User: An isoleucine sits amid a helical patch on the target, a DUF982 domain-containing protein from Mesorhizobium soli, and a nanobody is modelled against that patch.

Target: MTNKRFEQPIAIFVGLGFPRNVDNVWEAYEALVEWNGNRGPMHLMALNLCRNALTNDADIKAAYIAFRAFARSRGILVPDPISGSTMEAAEEWLAA

Starting nanobody: QVQLVESGGGLVQAGGSLRLSCAASGFSIEDYPMYWYRQAPGKEREWVAAIENDEGVTEYADSVKGRFTISRDNAKNTVYLQMNSLKPEDTAVYYCYVFYDQSYWGQGTQVTVSA

How are mutations to this binder judged?

Reply: Structures and effects on binding all come from computer modelling of the interface, with nothing measured. Each trial is compared with the template, the best design so far. Numbering runs sequentially along each chain, without an antibody scheme.

User: The first trial is p.Ala50Lys in CDR2. The binder's alanine rests against that isoleucine, the target's Ile65. What happens?

Reply: The modelled interface deteriorates sharply, and no reliable pose emerges. A long, charged lysine probably cannot fit where a methyl group meets a hydrophobic surface.

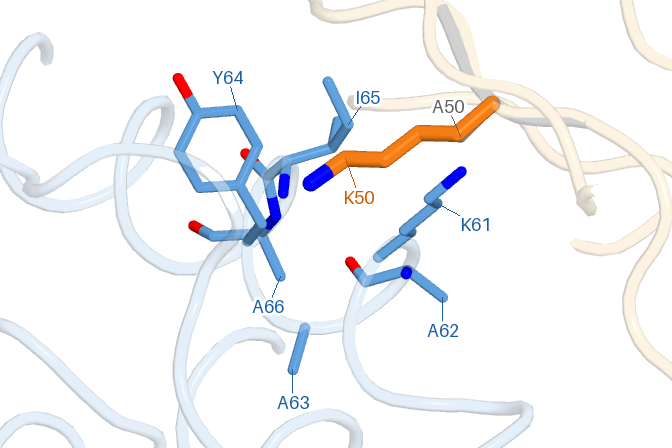
p.Ala50Lys is laid onto the earlier pose near target Ala62, Tyr64 and Ile65, with the old side chain gray, the new one orange and target residues blue. These views use one predicted model apiece and draw its polar contacts as dashes; a bond that most other predictions lack is treated as absent in the text.

User: What about p.Tyr35Asn with p.Glu59Asp? Binder Tyr35, in CDR1, packs against target Leu49 and Ala62 and hydrogen-bonds to the Ala62 backbone. Glu59, in CDR2, meets target Lys61, Tyr64 and Ile65, near the like-charged Glu7.

Reply: The pair is strongly disfavored by the calculation, which cannot place the binder with confidence. Both side chains get shorter and may fall short of their partners, but their effects cannot be separated.

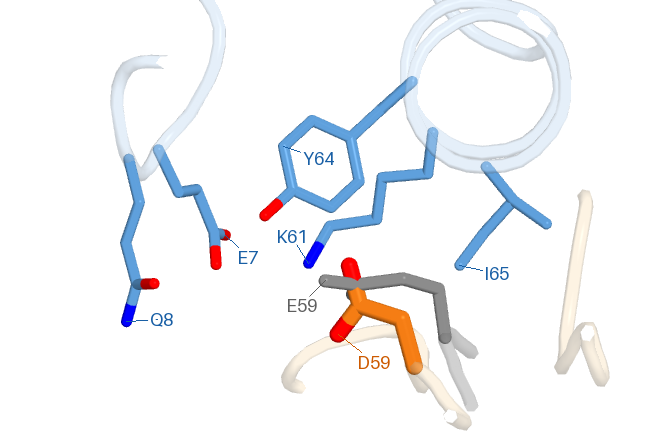
p.Glu59Asp is shown with target Glu7, Lys61, Tyr64 and Ile65.

User: Suppose p.Tyr35Thr comes with p.Ser103Asp. Tyr35 has those same contacts, while Ser103, in CDR3, only grazes target Asn48.

Reply: This is a much poorer predicted binder, again without a dependable pose. Threonine keeps a hydroxyl but lacks tyrosine's ring and reach. That is a plausible cause, though the aspartate is not tested alone.

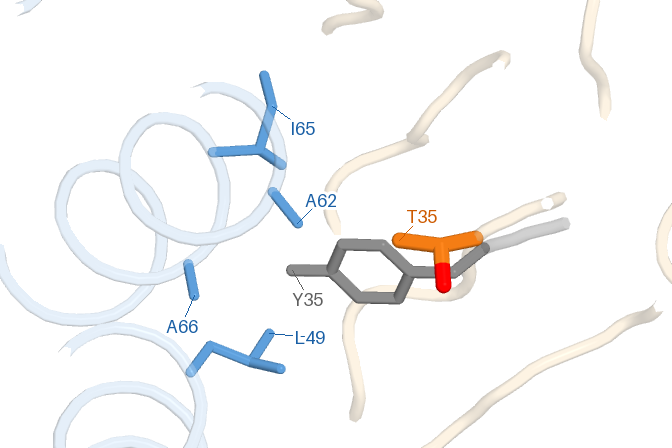
p.Tyr35Thr is shown with target Leu49, Ala62, Ile65 and Ala66.

User: Next are p.Phe99Leu and p.Ser103Gly, both in CDR3. Phe99 lies against target Leu44, Met45 and Asn48, and Ser103 skims Asn48.

Reply: Together they are expected to reduce affinity greatly. Leu99 meets target Pro41, Leu44 and Met45 but leaves Asn48, and Gly103 makes no lasting contact. Binder Tyr35 picks up target Met45, while binder Tyr97 loses its hydrogen bond to Asn48. Losing the flat ring, loosening the loop with glycine, or both could be responsible.

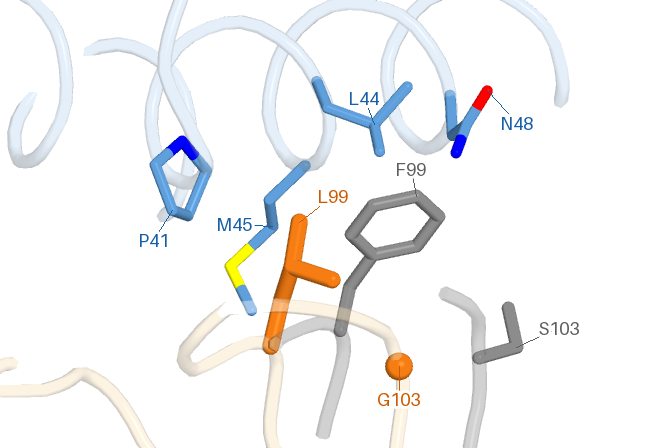
p.Phe99Leu and p.Ser103Gly are shown with target Pro41, Leu44, Met45 and Asn48.

User: How do p.Pro33Ile and p.Val57Ile fare? Pro33, in CDR1, touches target Met45 and Ala69. Val57, in CDR2, touches target Ile65 and Arg68.

Reply: The modelled interface improves, and this becomes the template. The pose shifts, putting Ile33 against target Ile65 and Ala66, and Ile57 against Arg72. Binder Tyr32 trades target Met42 for Pro41 and Met45, and binder Tyr35 gains Ile65. Meanwhile, binder Trp47 and Glu52 lose contact with Ala62 and Ile65, respectively. Larger hydrophobic side chains may seat the loops better, though neither mutation can take sole credit.

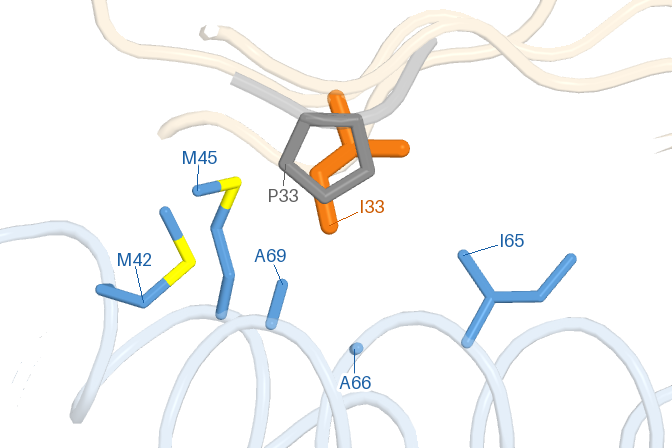
p.Pro33Ile is shown with target Met45, Ile65, Ala66 and Ala69.

User: And p.Asp31Ile? This CDR1 aspartate only brushes target Pro41 and Met45.

Reply: It is expected to enhance affinity, so it joins the template. Ile31 packs against target Pro41. A hydrocarbon side chain probably suits the nonpolar proline ring better than a carboxylate, which prefers to stay in water.

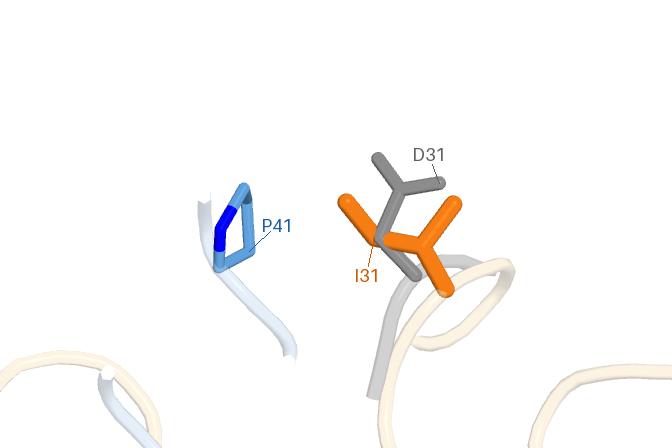
p.Asp31Ile is shown with target Pro41.

User: Now take p.Tyr35Gly. The tyrosine currently contacts target Leu49, Ala62 and Ile65, and still bonds to the Ala62 backbone.

Reply: That is predicted to destabilize the complex severely, leaving no trustworthy pose. Glycine offers neither the packing nor the hydrogen bond. This mutation stands alone, and it suggests that losing the tyrosine could also account for the asparagine and threonine results.

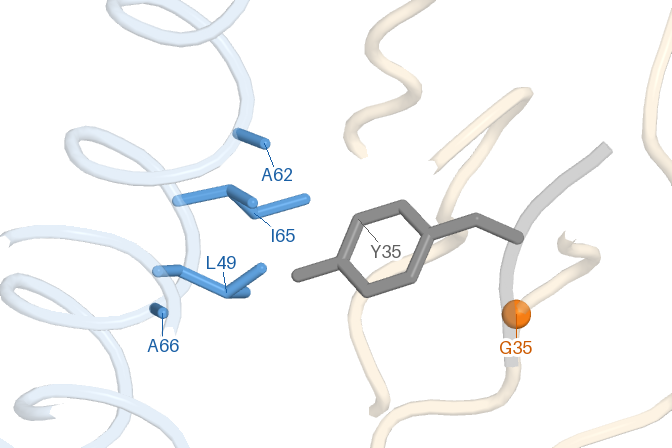
p.Tyr35Gly is shown with target Leu49, Ala62, Ile65 and Ala66.

User: What does p.Phe99Tyr do? In this template, Phe99 sits against target Met45, Asn48 and Leu49.

Reply: Predicted binding is essentially unchanged, and the template keeps phenylalanine. Tyr99 holds the same contacts and adds a hydrogen bond to target Asn48. The shared ring probably does the work, while the new bond may merely replace one with water.

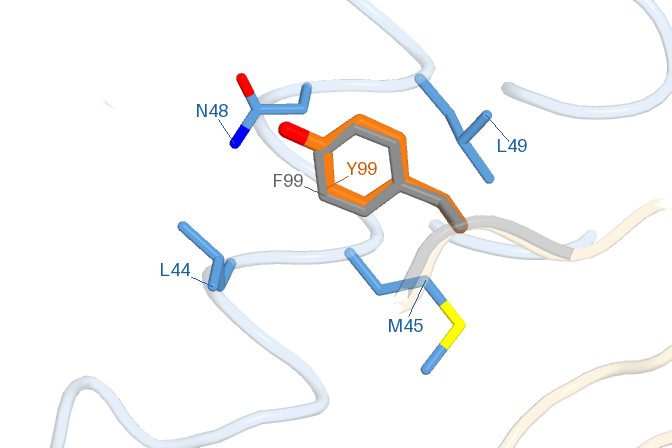
p.Phe99Tyr is shown with target Leu44, Met45, Asn48 and Leu49.

User: Consider p.Glu52Asp with p.Phe99Asn. Glu52, in CDR2, forms salt bridges with target Arg68 and Arg72 and touches Ala69. Phe99 covers Met45, Asn48 and Leu49 as before.

Reply: The result is a poorer predicted binder. Asp52 bridges only to target Arg72, and binder Glu59 loses its packing against Arg68. Asn99 hydrogen-bonds to target Asn48 and still touches Leu49, but gives up Met45. Both the acid's shorter reach and the missing ring may contribute.

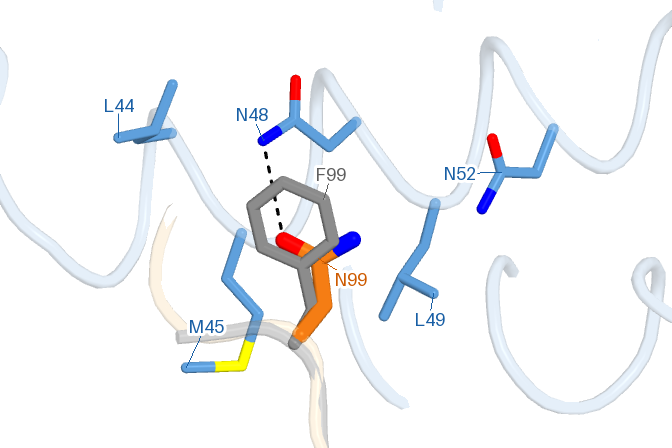
p.Phe99Asn is shown with target Met45, Asn48, Leu49 and Asn52.

User: What of p.Ile31Asp with p.Glu52Arg? Ile31 rests on target Pro41, and Glu52 pairs with Arg68 and Arg72 beside Ala69.

Reply: The calculation disfavors this heavily and finds no convincing pose. Arg52 would bring a positive charge up to the target's arginines, so repulsion is the likely main cause. Restoring Asp31 presumably adds to the loss, although earlier templates hold a pose with it.

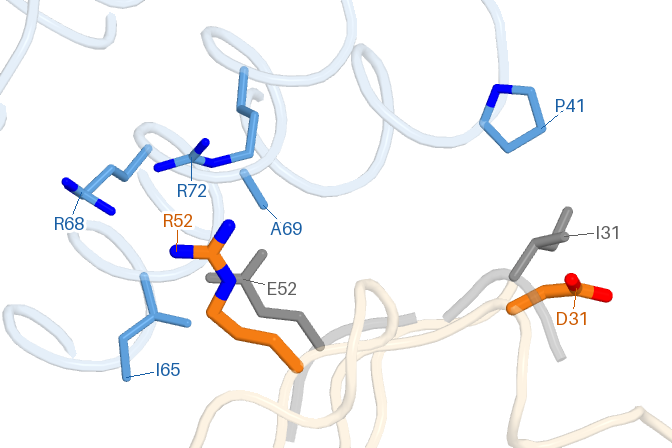
p.Glu52Arg and p.Ile31Asp are shown with target Pro41, Arg68 and Arg72.

User: The next trial is p.Ile33Asn. The isoleucine is nestled against target Ile65 and Ala66.

Reply: Expected affinity falls steeply, and the binder's placement becomes uncertain. Asparagine is close in size to isoleucine, but its amide would probably be buried against nonpolar side chains without hydrogen-bond partners.

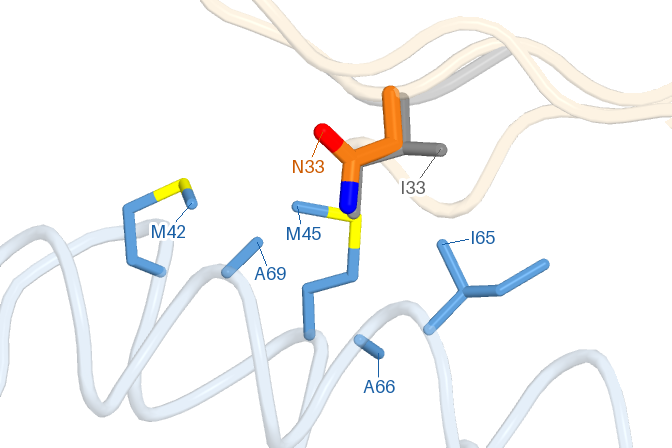
p.Ile33Asn is shown with target Met45, Ile65, Ala66 and Ala69.

User: How about p.Tyr97His with p.Ser103Asp, both in CDR3? Tyr97 now leans on target Leu49, and Ser103 lightly touches target Asn52.

Reply: These are predicted to stabilize the complex, and both enter the template. His97 only just reaches target Leu49, while Asp103 hydrogen-bonds to Asn52. A carboxylate is a good acceptor for an asparagine amide, which may explain the gain, but histidine could contribute too. The result also points toward Thr35 as the trouble in the earlier pair containing Asp103.

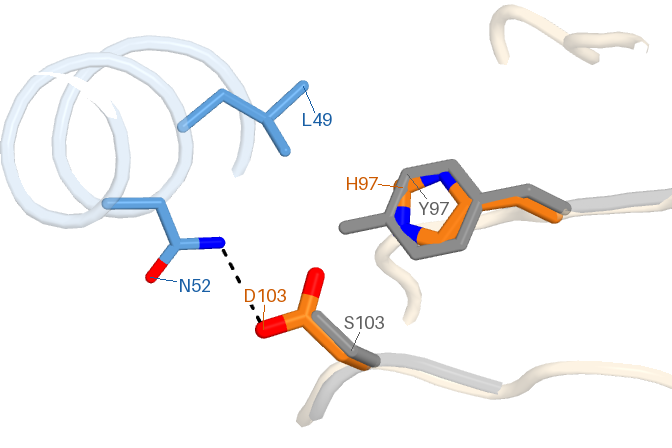
p.Tyr97His and p.Ser103Asp are shown with target Leu49 and Asn52.

User: Then come p.Asn53Gln and p.Asp103Glu. Asn53, in CDR2, hardly contacts target Met42, and Asp103 has its bond to target Asn52.

Reply: The modelled interface deteriorates. Gln53 packs against target Met42, and Glu103 keeps the bond to Asn52. Binder Ile33 gains target Ala69, while binder Phe99 loses Leu44. These contacts do not clearly explain the decline, though longer, more flexible side chains may cost more to hold in place.

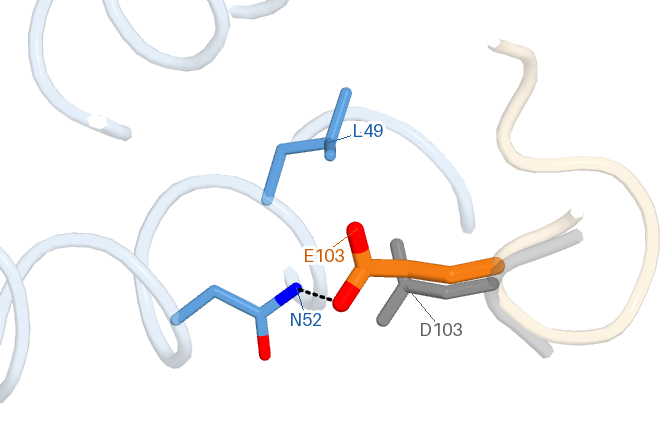
p.Asp103Glu is shown with target Leu49 and Asn52.

User: And p.Gly56Asp with p.Ile57Val, in CDR2? Gly56 has no consistent target contact, while Ile57 lies along target Arg72.

Reply: The calculation is indifferent to the pair, so the template stays. Asp56 finds no regular partner either, and Val57 merely grazes target Arg72. Unless the mutations offset each other, this edge is tolerant, which hints that Ile33 matters more than Ile57 in their shared gain.

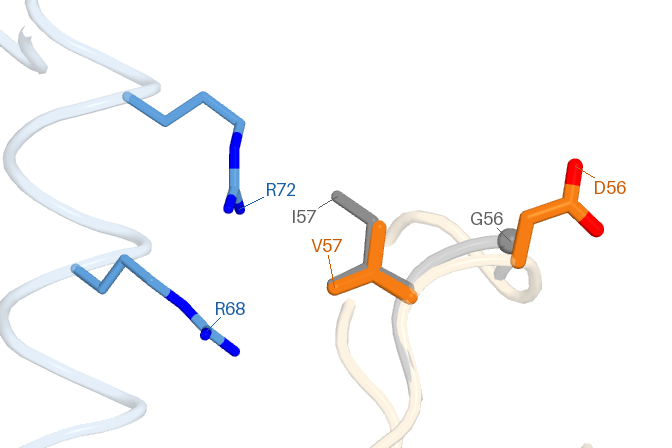
p.Ile57Val and p.Gly56Asp are shown with target Arg68 and Arg72.

User: What happens with p.Glu52Tyr? The glutamate packs against target Ile65 and Ala69 while bridging to Arg68 and Arg72.

Reply: It makes a far poorer predicted binder. Tyr52 retains the packing against target Ile65 and Ala69, but the salt bridges vanish. Negative charge therefore seems central here, in keeping with the milder loss in the aspartate trial and the severe one in the arginine trial.

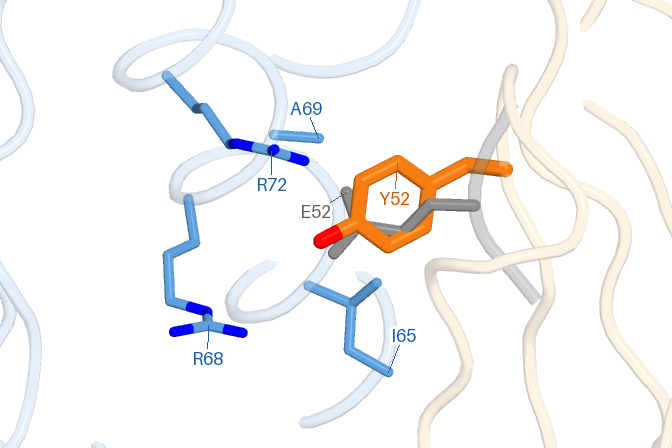
p.Glu52Tyr is shown with target Ile65, Arg68, Ala69 and Arg72.

User: What about p.His97Leu? The histidine has only a glancing contact with target Leu49.

Reply: This is disfavored by the calculation. Leu97 has no stable contact with the target. Binder Tyr37 gains a hydrogen bond to target Asp59, and binder Tyr100 gains packing against Leu44 and a backbone bond to Asn48. However, binder Tyr35 loses target Ile65, and binder Phe99 loses Leu44 and Met45. Position 97 may act indirectly, by helping to position those aromatic neighbors.

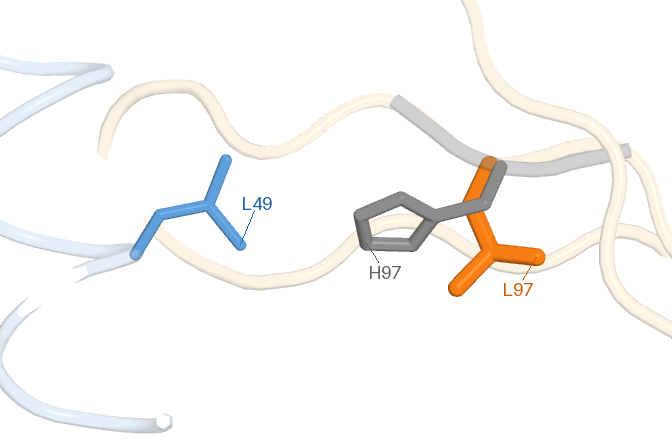
p.His97Leu is shown with target Leu49.

User: And p.Ile33Thr? Here the isoleucine contacts target Met45, Ile65 and Ala66.

Reply: The modelled interface deteriorates badly. Thr33 makes only faint contact with target Met45, Ile65 and Ala69. Threonine shares isoleucine's branching but is smaller and polar. Taken with the asparagine result, this suggests that the spot needs nonpolar bulk.

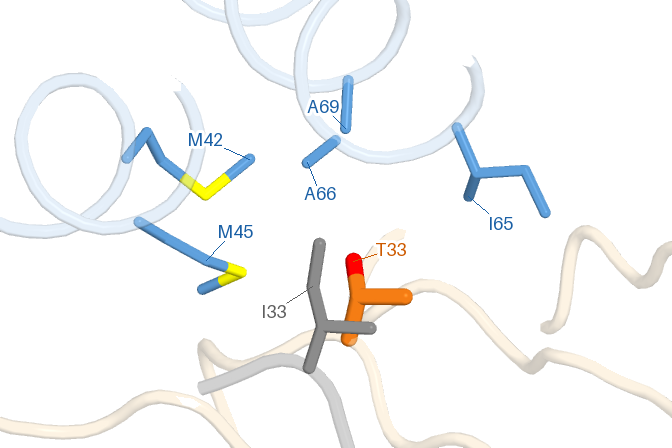
p.Ile33Thr is shown with target Met45, Ile65, Ala66 and Ala69.

User: Which design comes out best overall?

Reply: It is the template carrying p.Asp31Ile, p.Pro33Ile, p.Val57Ile, p.Tyr97His and p.Ser103Asp. It is a far better predicted binder than the start, with a confidently modelled interface.

Final nanobody: QVQLVESGGGLVQAGGSLRLSCAASGFSIEIYIMYWYRQAPGKEREWVAAIENDEGITEYADSVKGRFTISRDNAKNTVYLQMNSLKPEDTAVYYCHVFYDQDYWGQGTQVTVSA

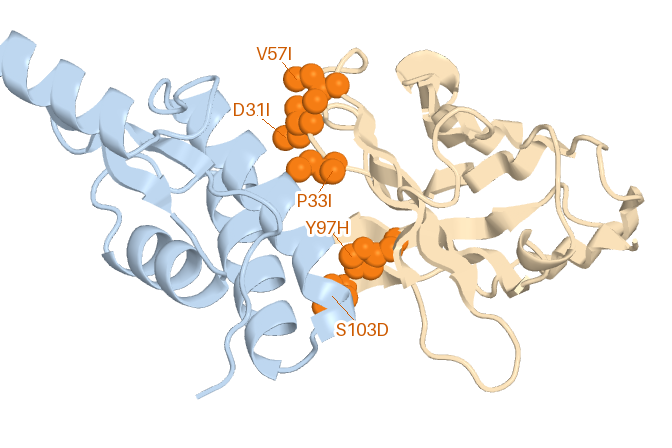
The whole final complex is shown with the target pale blue, the binder pale orange and the side chains that differ from the start as orange spheres.

User: So what does this target want from a binder?

Reply: The predictions favor a snug, nonpolar center over target Met45, Leu49, Ala62, Ile65 and Ala66. The binder covers it with isoleucine at 33, a small alanine at 50, and tyrosine at 35, which also bonds to the target backbone. An aromatic ring at binder position 99, whether phenylalanine or tyrosine, suits target Met45, Asn48 and Leu49, and a hydrophobic residue at 31 suits target Pro41.

Around that center, they favor glutamate at binder position 52, long enough to reach both target Arg68 and Arg72. The best design also pairs binder Glu59 with target Arg68 and framework Arg45 with target Asp59, though neither bridge is tested alone. Binder His97 and Asp103 are favored together, with the acid bonding to target Asn52, while positions 56 and 57 appear more forgiving.

The predictions argue against shrinking binder Tyr35, placing polar residues at 33, lysine at 50 or leucine at 97, and removing or reversing the charge at 52. Extra hydrogen bonds are not expected to make up for lost packing at the center.